# Shaping a minibinder against the amidohydrolase PncC

A lysine on the first helix of PncC, the nicotinamide-nucleotide amidohydrolase of Thalassoglobus neptunius, marked the site examined here, its positive charge set among acidic and nonpolar neighbours.

Target sequence: MSLIGQTHEKLHAIADAVAERLIKLQTRVVFAESCTSGLIAATLSRYPGVSDVLCGSCVTYRNATKQQWLGVDGNALDDPNVGPVSQIVSEQMARGVLSRTPEAEIAVSITGHLGPNAPEKLDGIAYSTICFRSDRDALTRQLQLDGETEIHLEKRYFRQLSAAQQVLLFLNEELDSYAK

Starting minibinder, 69 residues: QSPLDRALDRLAARLLERASDGSDDPEERRAYRRLAVDILEALAKMRRGQVTTRTPSTPAGRARARRRQ

The predicted pose of the binder on its target:
């Protein structure tokens, strides 16, 4: 099996495990996706019965849609020391989509630079935030995206798959604590 | 990424290949997938240097958290 085929199989297996757990817990989740462009929700949607727990995904690919759809702070987006790939924007995306999705119990965001023209310090870097309807602390994780390939276009896609995989693993880990 | 982490990641991939086209037994296929996911979850938890930052849900709690940084 090719490297890309193996990467897809890992993503699918992880997504199936997350979907199964969400259904068992009857825990409703909503996503705010930037660089993954709806890939996380699309992958979860393959699992039978997931419609009970997958509220949707808000794909805010541009700074303008992050601000207009989710209320992300325009000043943070425009600040060269912060920008769209940052902890604060990741947190605002998750809180924004949660506040706009009353039935959701958990919101998960992802924003990152897949390259190739990313700032050097942010190349292949993403942030994901999980926040809760309850008073639980929001959790933000910086992700280093895997993208081993000789072709730049495939590198972006490998990084996109890596982002989706790491977000779902992050969520699955936190569901262990949530279930108690 | 350590050599052990890479070896475990490759093992997970091999188990998923077995689950897809290496076994006719549905119970074996589920076991291979379960083990592969368990390995991937363990690798994610052991990821060296990865930090999860906690942010309180209320404005007052967020202000207190920032002062500690």
């Amino acid at each position: 099996m090719s490297l890309i085929g193996q990467t897809h199989e890992k993503l699918h297996a992880i997504a199936d495990a997350v979907a199964e757990r969400l259904i068992k817990l009857q825990t409703r989740v909503v996503f705010a996706e930037s660089c993954t462009s709806g890939l996380i929700a699309a992958t979860l949607s393959r699992y039978p019965g997931v419609s009970d727990v997958l509220c949707g995904s808000c794909v805010t690919y541009r700074n303008a849609t992050k601000q207009q759809w989710l209320g992300v702070d325009g000043n943070a987006l425009d600040d060269p020391n912060v920008g769209p790939v940052s902890q604060i924007v990741s947190e605002q995306m998750a809180r924004g989509v949660l506040s706009r999705t009353p039935e959701a119990e958990i919101a998960v965001s992802i924003t990152g630079h897949l390259g190739p023209n990313a700032p050097e310090k942010l190349d292949g870097i993403a942030y994901s935030t999980i926040c809760f309807r309850s008073d639980r602390d929001a959790l933000t994780r910086q992700l280093q995206l895997d993208g081993e390939t000789e072709i730049h276009l495939e590198k972006r896609y490998f990084r996109q798959l890596s982002a989706a995989q790491q977000v779902l693993l992050f969520l699955n880990e936190e569901l262990d604590s949530y279930a108690k | 990424q350590s050599p052990l982490d890479r070896a475990l990641d490759r093992l997970a991939a091999r188990l998923l290949e077995r689950a897809s086209d290496g076994s006719d037994d549905p119970e074996e296929r589920r076991a291979y997938r379960r083990l592969a996911v368990d390995i991937l979850e363990a690798l994610a938890k052991m990821r060296r240097g990865q930090v999860t930052t906690r942010t309180p849900s209320t404005p007052a709690g967020r202000a207190r958290a920032r002062r500690r940084q």

The binder's first two helices lay against target helices, including the one bearing this lysine, K10, while a short binder strand paired with target residues A138 to T140. Each mutant was compared with the parent, the best design up to that point. All structures and effects described are computational predictions, untested in the laboratory.

## 1. L16S, V37W and T53L

Together, L16S, V37W and T53L were expected to reduce affinity greatly. In the parent, binder L16 rested on target E9, K10 and A13, binder V37 shared that alanine, and binder T53 sat in the paired strand. The mutant could not be placed reliably on the target. Tryptophan may have crowded the helical interface, but the mutations could not be separated.

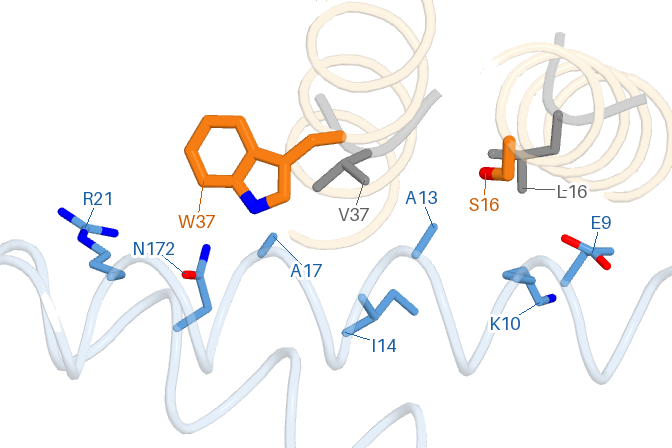
V37W and L16S near target E9, K10, A13 and I14, with old side chains in gray, new ones in orange and target residues in blue. The close-ups each come from a single predicted structure, whose polar contacts are dashed; some don't hold up in repeat predictions, and the text doesn't count them.

## 2. R33L and T53N

A large loss of affinity was predicted for R33L with T53N. Binder R33, on helix 2, had covered target A13 and formed a salt bridge with target D16; leucine lacked the charge and only grazed the alanine. Binder N53 preserved the backbone pairing with target T140 and added a hydrogen bond to target Q87, which made the lost arginine the likelier cause.

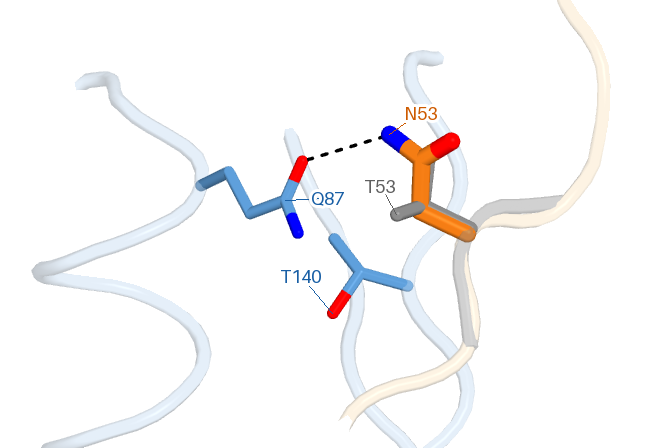
T53N beside target Q87 and T140.

## 3. A13H and K45Y

The A13H and K45Y mutant was expected to reduce affinity. Binder H13, on helix 1, stayed against target Q6 and gained a hydrogen bond to target E9, but binder Y45 lost the lysine's contact with target E173. Binder A44 also left target L169. The bulkier side chains may have unsettled the helices more than the new bond could repay.

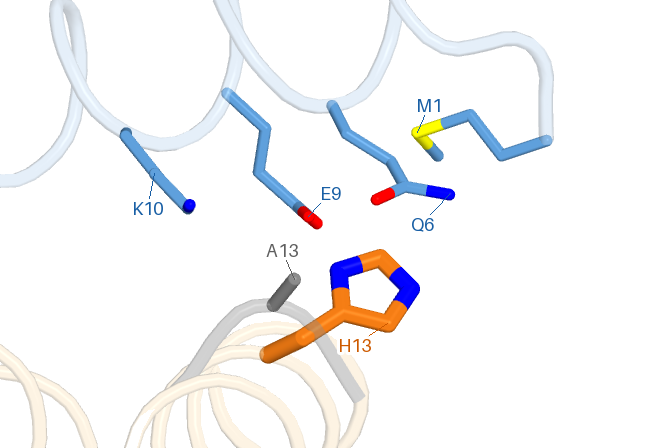
A13H among target M1, Q6, E9 and K10.

## 4. L16E and E17Q

Predicted affinity fell sharply with L16E and E17Q, both on helix 1. Binder E16 lost the leucine's contact with target K10 and brought a negative charge close to target E9 and D16, where repulsion was plausible. Binder Q17 still touched target M1 but no longer hydrogen-bonded to its backbone.

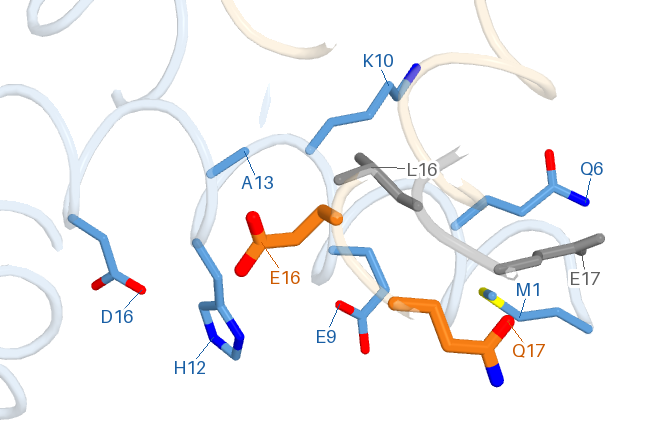
L16E and E17Q with target M1, E9, K10, A13 and D16.

## 5. E17Y, E41Y and V51Q

Combining E17Y, E41Y and V51Q was expected to reduce affinity. Binder Y17 lost hold of target M1. On helix 2, binder Y41 exchanged the glutamate's hydrogen bond to target N172 for one to target D176 and lay against target L169 and E173. Binder Q51, like the loop valine before it, hardly met the target. The new aromatic contacts apparently did not offset the losses.

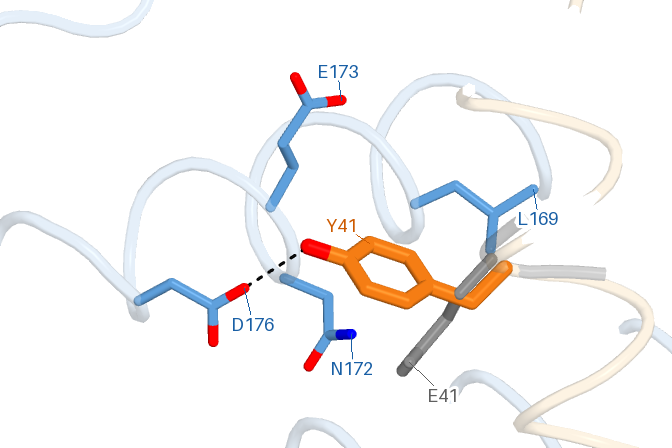
E41Y beside target L169, N172, E173 and D176.

## 6. S20G, R47L and R54W

S20G, R47L and R54W carried a heavy predicted cost in affinity, and no dependable binding arrangement emerged. Binder S20 and R47 had been marginal contacts, whereas binder R54 lay across target D137 and L139. Glycine could have loosened helix 1, or tryptophan could have fitted poorly beside the strand; neither explanation was established.

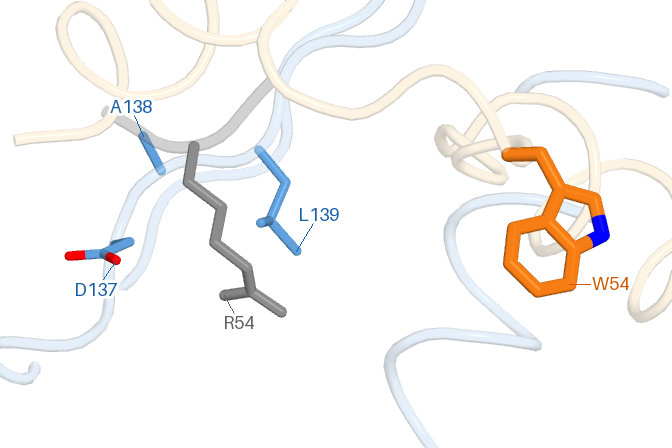
R54W near target D137, A138 and L139, with the mutant overlaid on the parent's pose.

## 7. A13V, R47N and T52G

Expected affinity was essentially unchanged by A13V, R47N and T52G. Binder V13 reached target K10 as well as Q6, while binder N47 gave up only a faint contact. In the strand, binder G52 lost the threonine's packing with target L139 and F170 and its hydrogen bond to target R141. Either these were dispensable or gains elsewhere masked their loss. The mutations were not retained.

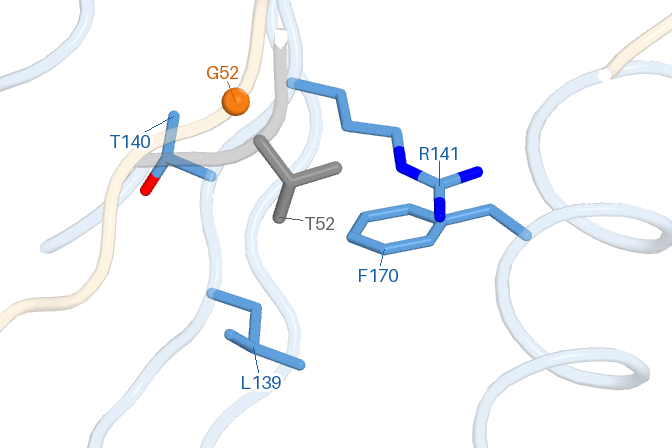
T52G beside target L139, T140, R141 and F170.

## 8. L16R and R47T

L16R with R47T was expected to reduce affinity severely. Binder R16 abandoned target E9, K10 and A13 for M1, and nearby binder A13 and E17 lost their packing. Binder T47 made no lasting contact, but the preceding mutant had tolerated that. The long, charged side chain at binder position 16 was therefore the stronger suspect.

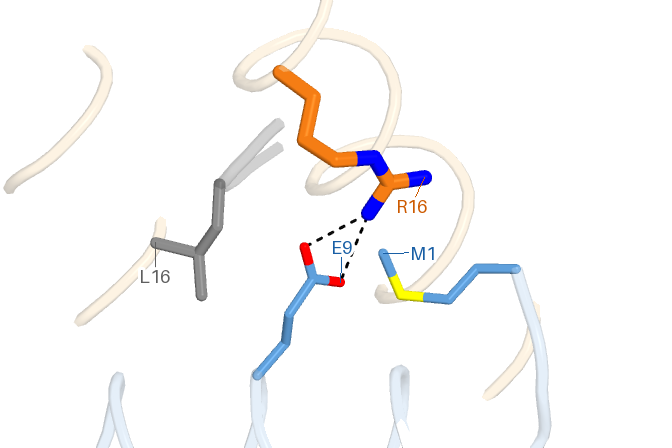
L16R with target M1 and E9, the parent overlaid on the mutant's pose.

## 9. T53L and R54H

The strand mutations T53L and R54H left predicted affinity about level, and the parent was kept. Binder L53 maintained contact with target Q87 and the pairing with target T140, which needs only backbone atoms. Binder H54 covered target D137 and L139 as arginine had. This tolerance suggested that the first mutant's loss stemmed from its helical mutations.

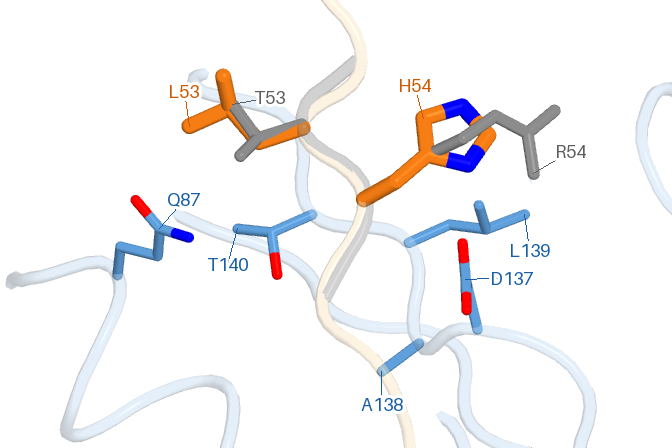
T53L and R54H along target D137 to T140, with Q87 nearby.

## 10. L16A, K45L and R48Y

L16A, K45L and R48Y were together expected to enhance affinity, and this mutant became the parent. Binder R48, on helix 2, had made no stable contact; tyrosine lay against target Q144 and hydrogen-bonded to its backbone and to target D146. Binder L45 let go of target E173.

Of the leucine's partners, binder A16 kept only target E9, but binder A13 now reached target K10 and binder S20 hydrogen-bonded to target E9. Alanine may have let helix 1 settle closer, although the tyrosine could equally explain the gain. Binder R33 lost its salt bridge to target D16, so that particular bond appeared dispensable.

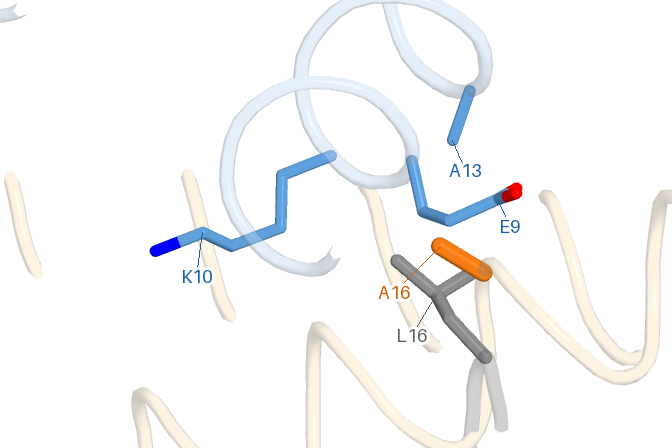
L16A facing target E9, K10 and A13.

## 11. T52S and S57R

No appreciable change in affinity was predicted for T52S and S57R, which were not adopted. Binder S52 kept the hydrogen bond to target R141 but lost contact with target L139 and F170. In the loop beyond, binder R57 added a salt bridge to the serine's partner, target D135, and hydrogen bonds to the backbone of target R133 and S134. Its closeness to the positive target R95 may have cancelled the benefit.

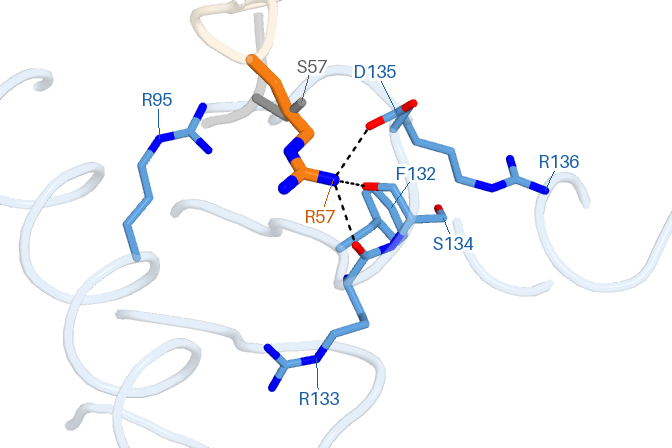
S57R near target R95, R133, S134 and D135.

## 12. A13P and R54K

With A13P and R54K, expected affinity stayed much the same, as did the parent. Binder P13 still touched target Q6 and K10, and binder K54 still spanned target D137 and L139. Proline often disturbs a helix, and binder S20 did lose its hydrogen bond to target E9, but without evident penalty.

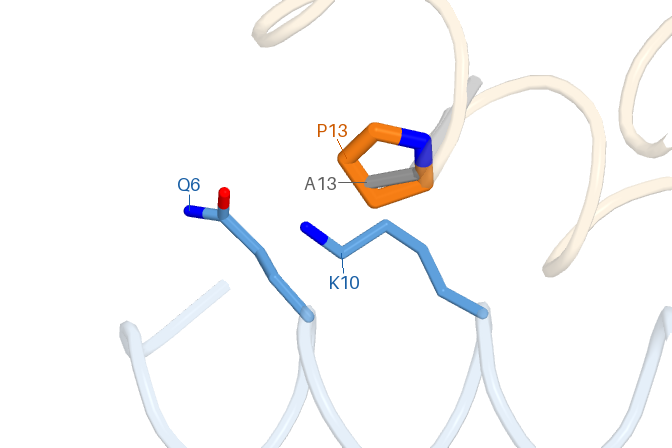
A13P against target Q6 and K10.

## 13. L45K and V51N

The pair L45K and V51N was expected to enhance affinity and was carried forward. Restoring binder K45 recovered contact with target E173, a suitable partner for a positive side chain. Where valine had only brushed the target, binder N51 formed a backbone-to-backbone hydrogen bond with target Q142, extending the strand pairing. Asparagine may have favoured the necessary loop shape, since the earlier glutamine made no such bond.

Binder V37 and L40 also regained target A13 and I14, respectively, although binder Y48 lost its bond to target D146. Neither mutation could be credited alone.

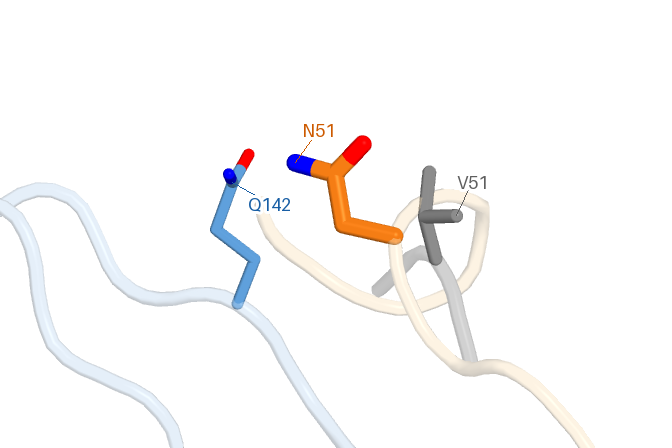
V51N beside target Q142.

## 14. Q1N and R54G

Q1N and R54G were expected to reduce affinity. At the binder's N terminus, asparagine lost only a glancing contact with target D146. Binder G54, however, left target D137 and L139 largely uncovered, and binder E41 and A44 lost contacts with target E173 and L169. Since histidine and lysine had been tolerated at binder position 54, the missing side chain or glycine's flexibility was the probable cause.

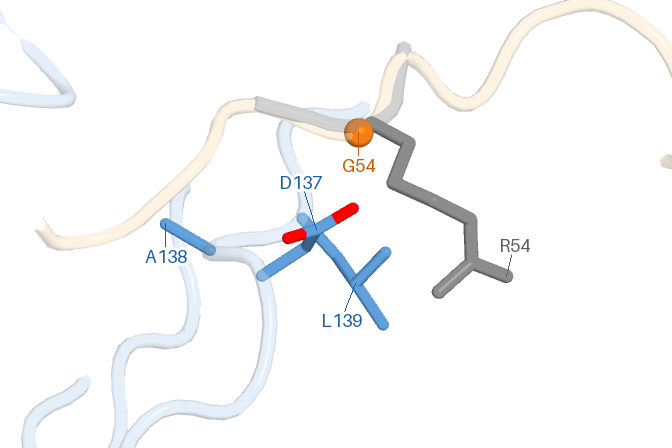
R54G over target D137, A138 and L139.

## 15. A13E and L40R

A steep fall in affinity was predicted for A13E with L40R, and the complex could not be modelled with confidence. Binder A13 had touched target Q6 and K10, while binder L40 nestled among target K10, I14 and L169. Arginine there would probably bury a charge in a largely nonpolar patch beside a lysine, though the glutamate, near target E9, may also have contributed.

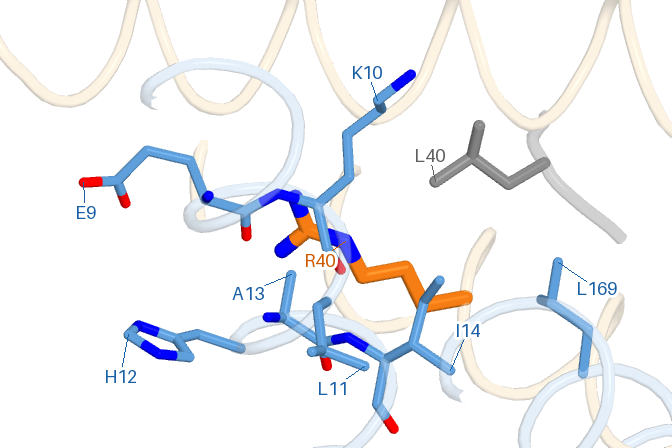
A13E and L40R's helical site, showing L40R near target K10, I14 and L169 with the mutant overlaid on the parent's pose.

## What the target asks of a binder

The best design was mutant 13, which differed from the start by L16A, R48Y and V51N and had a confidently predicted interface.

Final sequence: QSPLDRALDRLAARLAERASDGSDDPEERRAYRRLAVDILEALAKMRYGQNTTRTPSTPAGRARARRRQ

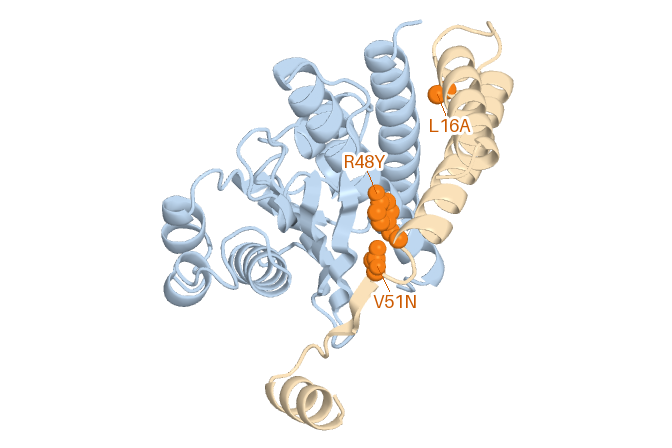
The final complex, with the target in pale blue, the binder in pale orange and side chains differing from the start as orange spheres.

On the helical face, the predictions favoured nonpolar binder residues, V37 and L40, over target A13, I14 and L169, and compact, uncharged ones at binder positions 13 and 16. Around these, the best design held binder E17 at target M1, binder R33 near target D16 and E20, binder E41 at target N172 and binder K45 at target E173. Binder Y48 supplied a ring and a hydrogen bond beside target L143 and Q144.

Along the strand, the predictions favoured backbone pairing with target A138, T140 and Q142, with asparagine at binder position 51. Side chains at binder positions 52 and 53 were more negotiable, and position 54 accepted arginine, lysine or histidine. The features to avoid, each seen only alongside other mutations, were charge at binder positions 13, 16 or 40, loss of binder R33, tryptophan at 37, and glycine or tryptophan at 54.